The starting design is a 118-residue nanobody that lies across a mostly helical face of the core-binding domain of the tyrosine recombinase XerD from Leptospira interrogans. All structures and binding effects described here are predicted, not measured.

Target sequence: SSHNNLLQNFQEYLSVEKGLSDNSIYSYGYDLNKFKNFLEKEHIDFLKVQADDIMRFLNEEKDRKISSKTIAREVVAIRQFYKFLK

Starting nanobody: EVQLVESGGRLVRTGGSLRLSCAASGSISGVFIMGWFRQAPGKEREVVALINSSGDRTWHADFVKGRFTISRDNAKNTVYLQMNSLKPEDTAVYYCAAFSWTADYDYWGQGTQVTVSS

Predicted starting complex, target first:
Amino acid sequence: SSHNNLLQNFQEYLSVEKGLSDNSIYSYGYDLNKFKNFLEKEHIDFLKVQADDIMRFLNEEKDRKISSKTIAREVVAIRQFYKFLK
Amino acid sequence: EVQLVESGGRLVRTGGSLRLSCAASGSISGVFIMGWFRQAPGKEREVVALINSSGDRTWHADFVKGRFTISRDNAKNTVYLQMNSLKPEDTAVYYCAAFSWTADYDYWGQGTQVTVSS
Repeated sequence: SSHNNLLQNFQEYLSVEKGLSDNSIYSYGYDLNKFKNFLEKEHIDFLKVQADDIMRFLNEEKDRKISSKTIAREVVAIRQFYKFLK
Repeated sequence: EVQLVESGGRLVRTGGSLRLSCAASGSISGVFIMGWFRQAPGKEREVVALINSSGDRTWHADFVKGRFTISRDNAKNTVYLQMNSLKPEDTAVYYCAAFSWTADYDYWGQGTQVTVSS
């Protein structure tokens, strides 16, 4: 899907421009893939995401008992992804 | 760019209450989430609470639900953390953060120390 292409482009950016380790790139990919799946389920375009959508995603993660440390990482990953897109 | 200044951290006893403030200044256009994080010595930083730009959506970590409440005053560009029923395990440096669609980096305050004595 177009969402997969955008995520792949971001991971390439992290590798080539930022020089991140493979483990870091995979961690970003894992976090963002969960967010991507949420957006696809909700029929939301990556480029039309609102703050409320992000908050709903994070509350679903909390309902699944994802730790506060992981949530902090997910917020940072989402912010980094949107900086890349803009 | 955005500058964040925390205040309100101090020593309190177990069961006490405290209100932290985070004043945001500069260009806040594009900030979509603000929040409070904390880091105790030897621990990883963790999210405490988040609030969206309009203030109508909040997120609170399970470990603070019912005790801490995030809020904001949009006229003053200030975010608050009301902390009730404090426990020694709440001892940490509390950081305010802001996340922007357009910024090169996340914005963080310098932190404010909260110490809860037995």

Numbering runs sequentially along each chain, not by an antibody scheme. CDR1 and CDR2 cover the target's Ala51 to Lys62 stretch, including the hydrophobic Ile54, Met55 and Leu58. The framework rests against target Ser68 to Ala72, while CDR3 reaches target Val75, Arg79, Tyr82, Lys83 and Lys86. Each mutant is built on and compared with the reference, the best design so far.

The first mutant, Asp106Gln, replaces a CDR3 residue that forms a salt bridge with target Arg79. Computed binding goes down sharply, and the nanobody can no longer be placed reliably. A neutral amide probably cannot stand in for the carboxylate paired with the arginine.

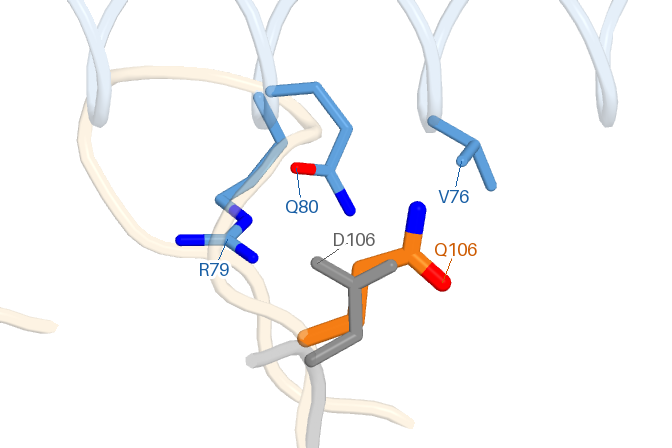
Asp106Gln overlaid on the reference pose near target Val76, Arg79 and Gln80, with the old side chain gray, the new one orange and target residues blue. The close-ups each come from a single predicted structure, whose polar contacts are dashed; the text goes by what most predictions agree on, which may be fewer bonds.

In CDR2, Asn52Leu + Asp56Gly changes an asparagine that grazes target Ala51 and Met55 and an aspartate with no lasting contact. The predicted effect is positive, and this mutant becomes the reference. Leu52 sits against target Ala51, Asp52 and Met55, while Gly56 stays off the interface. Better nonpolar coverage is a plausible reason, although neither edit is tested alone.

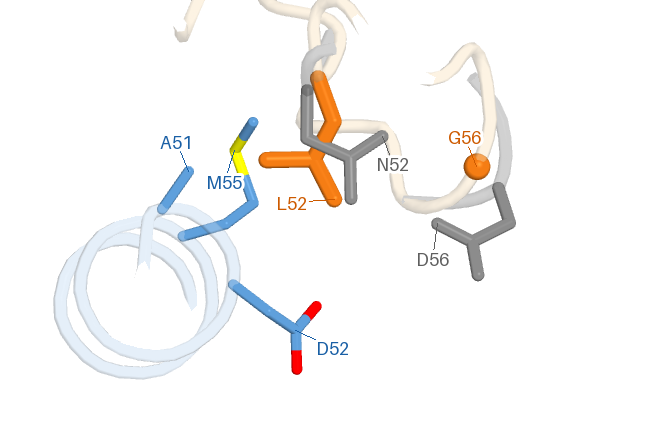
Asn52Leu + Asp56Gly with target Ala51, Asp52 and Met55.

Leu50Gln + Asp106Ser alters the CDR2 leucine resting on target Met55 and the aspartate paired with target Arg79. The predicted effect is strongly negative, with no dependable binding geometry. Losing a hydrophobic contact, a salt bridge or both could be responsible.

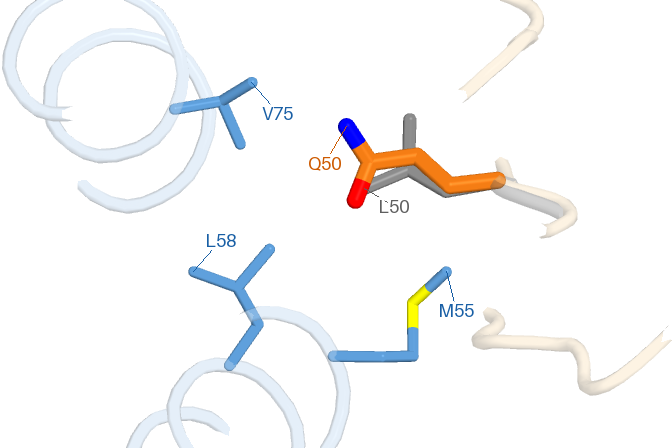
Leu50Gln overlaid on the reference pose beside target Met55, Leu58 and Val75.

CDR1's Ile33 lies against target Ile54 and Met55. With Ile33Met, computed binding goes up, and the edit joins the reference. Met33 only brushes target Met55 and Val75. Binder Trp59 gains a hydrogen bond to target Asn59, while binder Leu50 loosens from target Met55. A flexible, unbranched side chain may fit more easily, but the contacts do not clearly explain the gain.

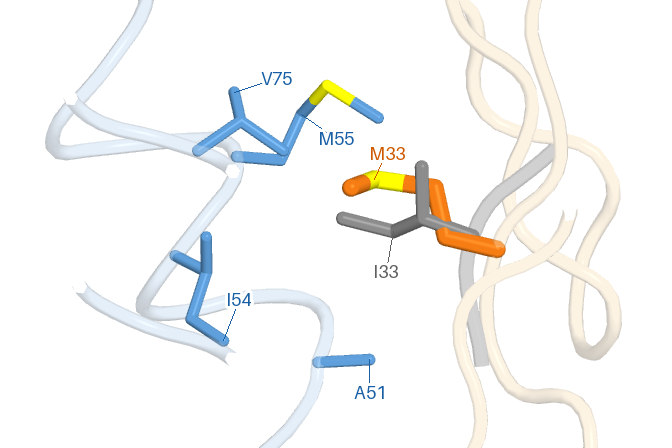
Ile33Met with target Ala51, Ile54, Met55 and Val75.

Arg57Lys exchanges a CDR2 arginine that touches target Met55 and forms a salt bridge with target Asp52. Computed binding is essentially unchanged, so the reference stands. Lys57 keeps the salt bridge without the methionine contact, suggesting that either positive side chain serves.

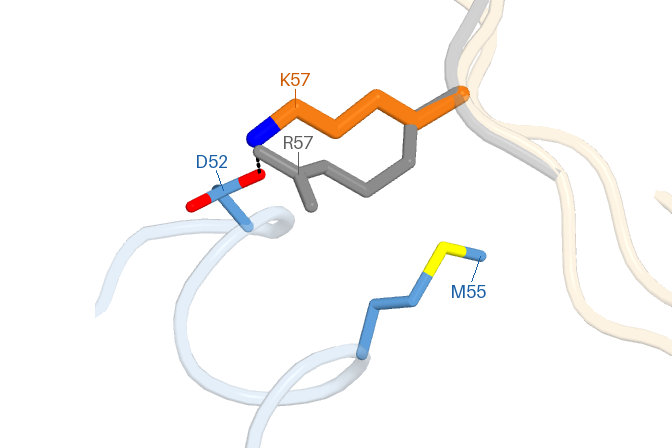
Arg57Lys with target Asp52 and Met55.

Trp59Pro + Asp106Tyr replaces the acidic partner of target Arg79 and a CDR2 tryptophan spanning target Met55, Leu58, Asn59, Lys62 and Ile71. Computed binding goes far down, and no convincing complex emerges. Proline offers little surface and may distort the strand, while tyrosine lacks the charge; their shares cannot be separated.

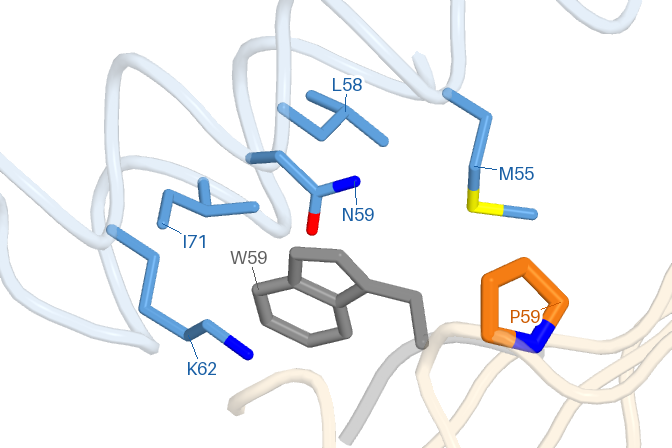
Trp59Pro overlaid on the reference pose near target Met55, Leu58, Asn59, Lys62 and Ile71.

In CDR3, Phe99Gln + Ser100Trp changes a ring lying on target Val75 and Arg79 and a serine whose backbone hydrogen-bonds to that arginine. The predicted effect is large and negative, leaving the nanobody's position uncertain. Loss of the ring, added bulk next door or both may upset the loop.

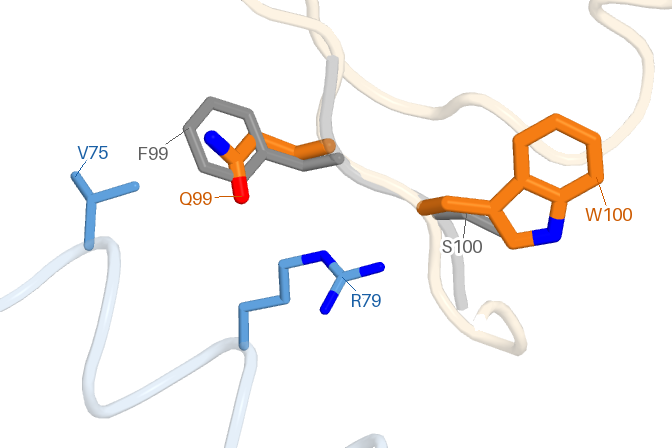
Phe99Gln + Ser100Trp with target Val75 and Arg79.

Tyr105Asp puts an acid where a CDR3 tyrosine skims target Arg79. The predicted effect is neutral, and the reference is retained. Asp105 also makes only glancing contact, so its charge apparently finds no firm partner.

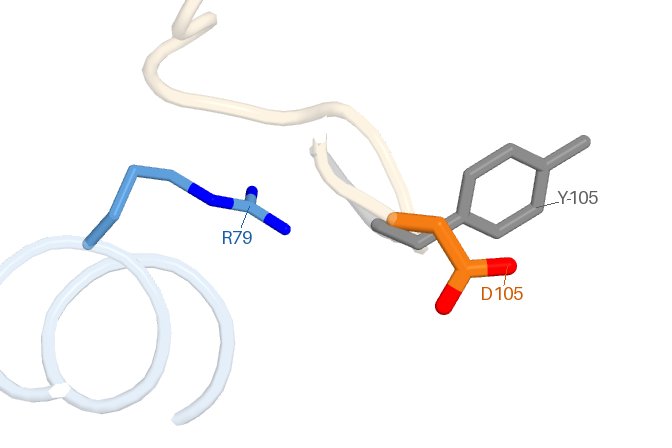
Tyr105Asp with target Arg79.

Phe99Tyr + Ser100Asp returns to the ring on target Val75 and Arg79 and the serine bonded to that arginine. Computed binding goes down. Both positions keep their contacts, but among other shifts, binder Phe32 leaves target Ile54 and binder Glu46 leaves target Ser68. The added hydroxyl or charge may alter how the nanobody is seated.

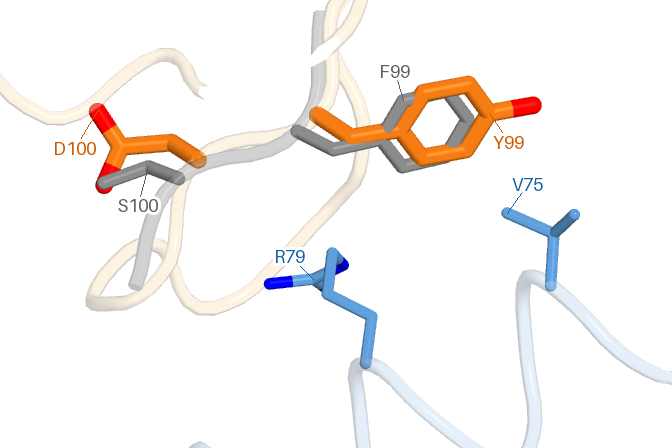
Phe99Tyr + Ser100Asp with target Val75 and Arg79.

Met33Tyr introduces a ring where the CDR1 methionine lightly meets target Met55 and Val75. A strongly negative predicted effect follows, with no well-defined bound arrangement. Tyrosine is probably too bulky or polar for a space that accepts isoleucine and methionine.

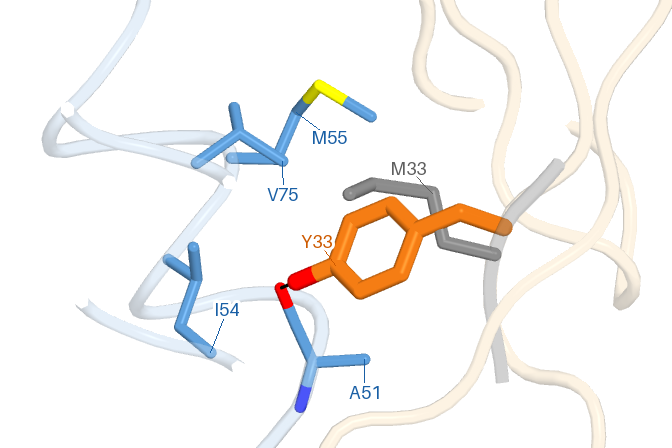
Met33Tyr with target Ala51, Ile54, Met55 and Val75.

Leu52Gln + Ala103Ser alters the leucine covering target Ala51, Asp52 and Met55 and a CDR3 alanine whose backbone bonds to target Arg79. Computed binding goes down steeply. Ser103 keeps the backbone bond, but Gln52 loses target Asp52, and binder Trp101 parts from target Ala51 and Ile54. A polar amide may suit this patch poorly, though the serine could contribute.

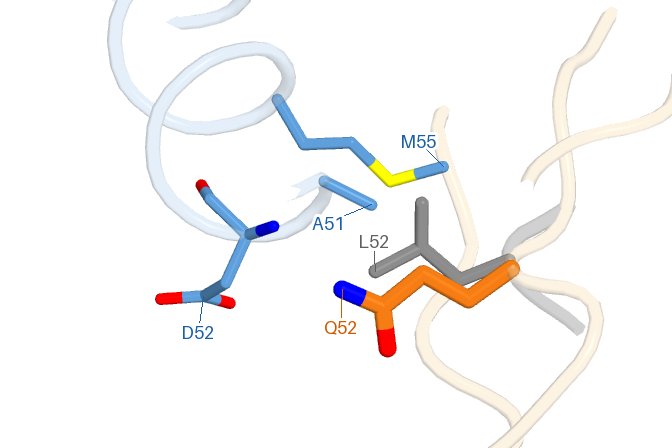
Leu52Gln with target Ala51, Asp52 and Met55.

Binder Leu50 now sits just within reach of target Met55, Leu58 and Val75. For Leu50Lys, the predicted effect is strongly negative, and no trustworthy placement is found. Burying a charge among these hydrophobic residues is likely costly, even where the original contact is light.

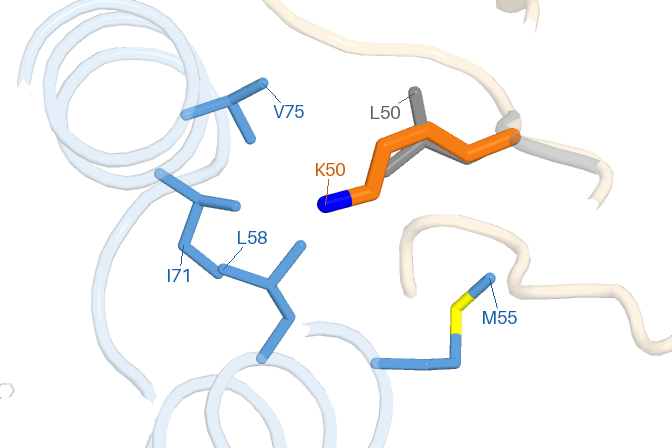
Leu50Lys overlaid on the reference pose near target Met55, Leu58, Ile71 and Val75.

Trp101Tyr changes the CDR3 aromatic that rests on target Gln50, Ala51, Ile54 and Tyr82. Computed binding goes down. Tyr101 hydrogen-bonds to the backbone of target Ala51 but stays packed only against target Tyr82. The new bond apparently does not repay the loss of the broad indole surface.

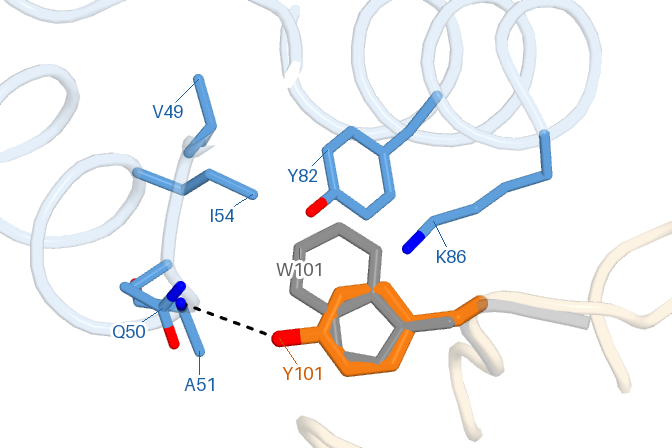
Trp101Tyr with target Gln50, Ala51, Ile54, Tyr82 and Lys86.

Ile28Thr + Met33Ile + Leu52Ser changes a CDR1 residue with no stable contact, the methionine near target Met55 and Val75, and the leucine on target Ala51, Asp52 and Met55. The predicted effect is negative. Thr28 stays free, Ile33 regains target Ile54 and Met55, and Ser52 hydrogen-bonds to target Asp52 but loses the methionine. Binder Arg57 also approaches the like-charged target Arg56. Undoing Ile33Met and shrinking the leucine may both count.

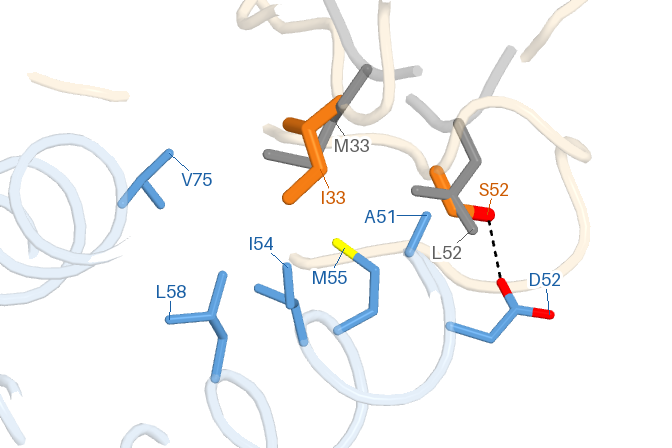
Met33Ile + Leu52Ser with target Ala51, Asp52, Ile54, Met55, Leu58 and Val75.

Ser100Asp alone edits the residue whose backbone bonds to target Arg79. Computed binding holds about level, and the edit is not kept. The bond persists, as it needs no particular side chain, and binder Thr102 picks up target Lys86. This points to Phe99Tyr, alone or in combination, as the liability in the earlier pair.

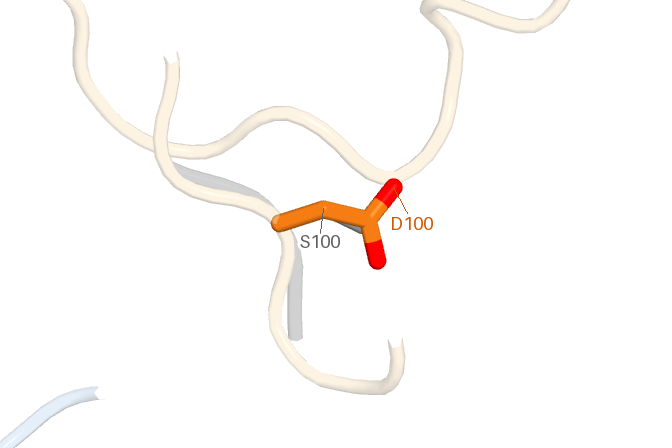
Ser100Asp, with no target residue near enough to be drawn.

Leu52Ala + Phe99Gln replaces the leucine on target Ala51, Asp52 and Met55 and the ring on target Val75 and Arg79. Computed binding goes down by a wide margin. Ala52 loses target Asp52, Gln99 loses target Arg79, and some framework contacts with target Ser68, Lys69 and Ala72 lapse. Removing hydrophobic surface from both loops probably loosens the wider interface.

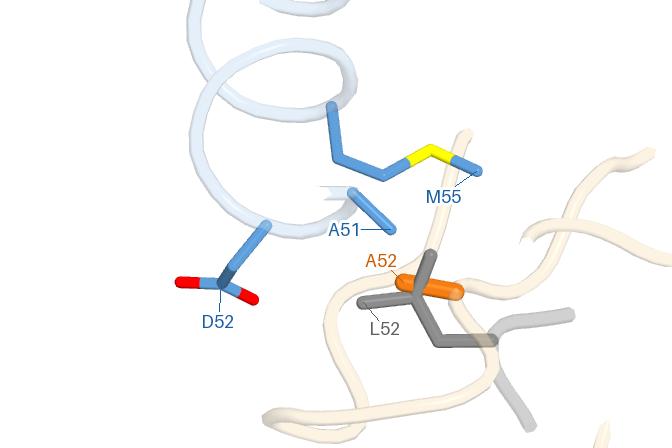
Leu52Ala with target Ala51, Asp52 and Met55.

Thr58Met lengthens a CDR2 residue that hardly reaches target Met55. The predicted effect is negligible, and the reference stays. Met58 makes no persistent contact, so its side chain probably points away from the target.

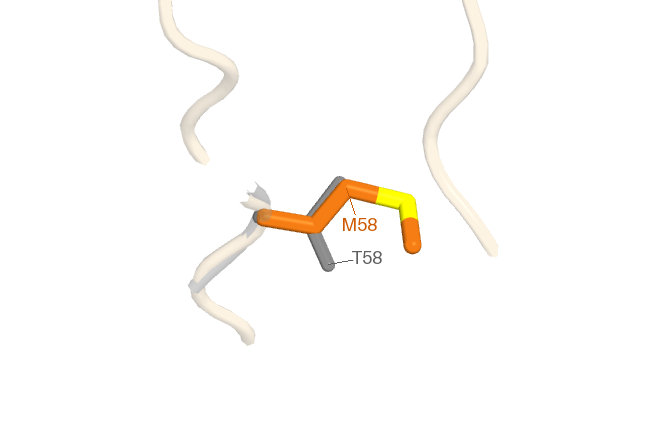
Thr58Met, with no target residue within drawing range.

Leu52Ser + Trp101Tyr + Thr102Asp alters the leucine on target Ala51, Asp52 and Met55, the tryptophan on target Gln50, Ala51, Ile54 and Tyr82, and a threonine grazing target Lys83. The predicted effect is negative. Ser52 hydrogen-bonds to target Asp52, Tyr101 meets target Tyr82 and Lys86, and Asp102 forms a salt bridge with that lysine. These polar gains seem not to offset the nonpolar packing given up.

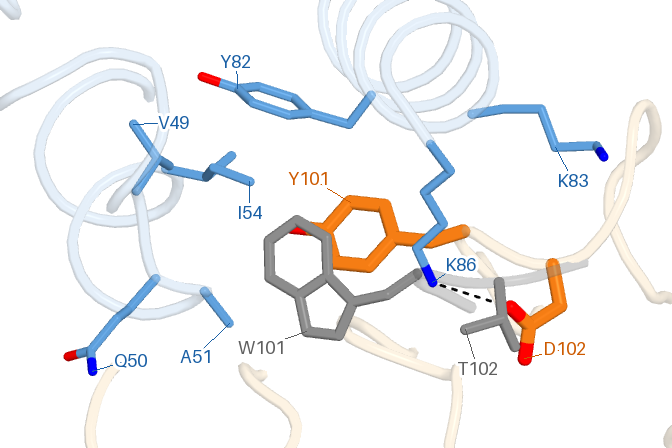
Trp101Tyr + Thr102Asp with target Ala51, Ile54, Tyr82, Lys83 and Lys86.

Arg57Lys + Trp59Leu + Tyr105Asp changes the arginine on target Asp52 and Met55, the tryptophan across target Met55, Leu58, Asn59, Lys62 and Ile71, and the tyrosine skimming target Arg79. Computed binding goes up, making this mutant the reference. Lys57 keeps the salt bridge, Leu59 contacts target Leu58, Asn59 and Lys62, and the Asp105 backbone bonds to target Arg79. Binder Met33 and Leu50 settle onto target Met55, and binder Phe37 onto target Val75. The smaller leucine may allow closer seating, although the other edits, each neutral alone, could contribute in combination.

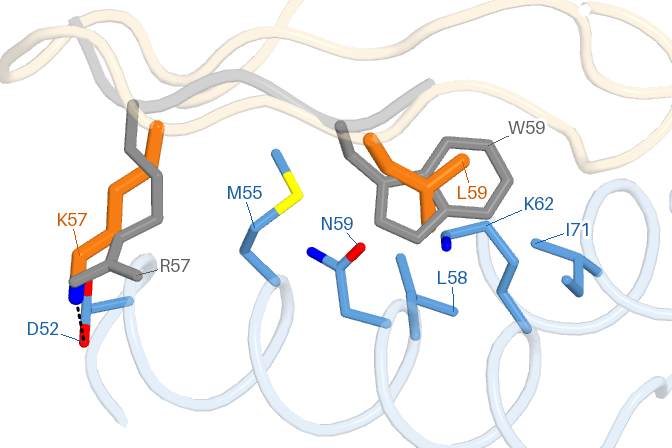
Arg57Lys + Trp59Leu with target Asp52, Met55, Leu58, Asn59, Lys62 and Ile71.

This last reference is the best design overall and carries Ile33Met + Asn52Leu + Asp56Gly + Arg57Lys + Trp59Leu + Tyr105Asp. Its computed binding is far above that of the start, and its interface is modelled with confidence.

Final nanobody: EVQLVESGGRLVRTGGSLRLSCAASGSISGVFMMGWFRQAPGKEREVVALILSSGGKTLHADFVKGRFTISRDNAKNTVYLQMNSLKPEDTAVYYCAAFSWTADDDYWGQGTQVTVSS

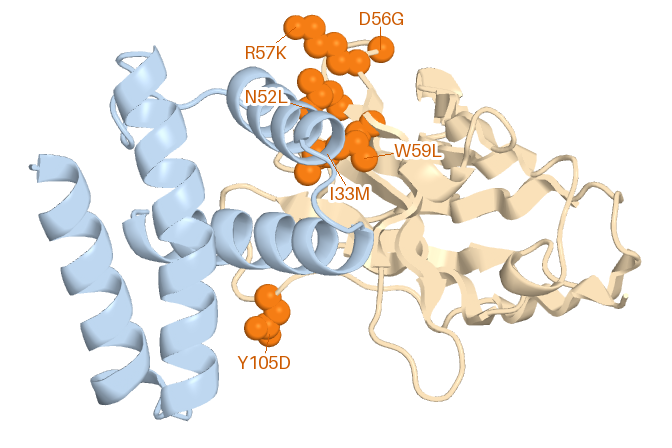
The final complex, with the target pale blue, the nanobody pale orange and side chains that differ from the start as orange spheres.

The predictions favor a binder that covers the target's nonpolar surface at Ala51, Ile54, Met55, Leu58 and Val75 with hydrophobic side chains of suitable size. On the nanobody, that means flexible Met33, leucines at 50 and 52, Phe99, and the broad ring of Trp101, which also reaches target Tyr82. Leucine suffices at binder position 59 alongside Lys57 and Asp105. Around this core, they favor Asp106 and CDR3 backbone hydrogen bonds at target Arg79, lysine or arginine at 57 opposite target Asp52, and a framework seated on target Ser68 to Ala72. Binder positions 58, 100 and 105 accept the single edits tried.

The predictions disfavor removing the charge at binder position 106, placing lysine at 50 or tyrosine at 33, and shrinking Trp101 to tyrosine. Mutants with small or polar replacements for Leu52, more polar replacements for Phe99, or proline at 59 also fare worse, though always with other edits present. On this face, an added hydrogen bond or salt bridge is not expected to make up for lost hydrophobic fit.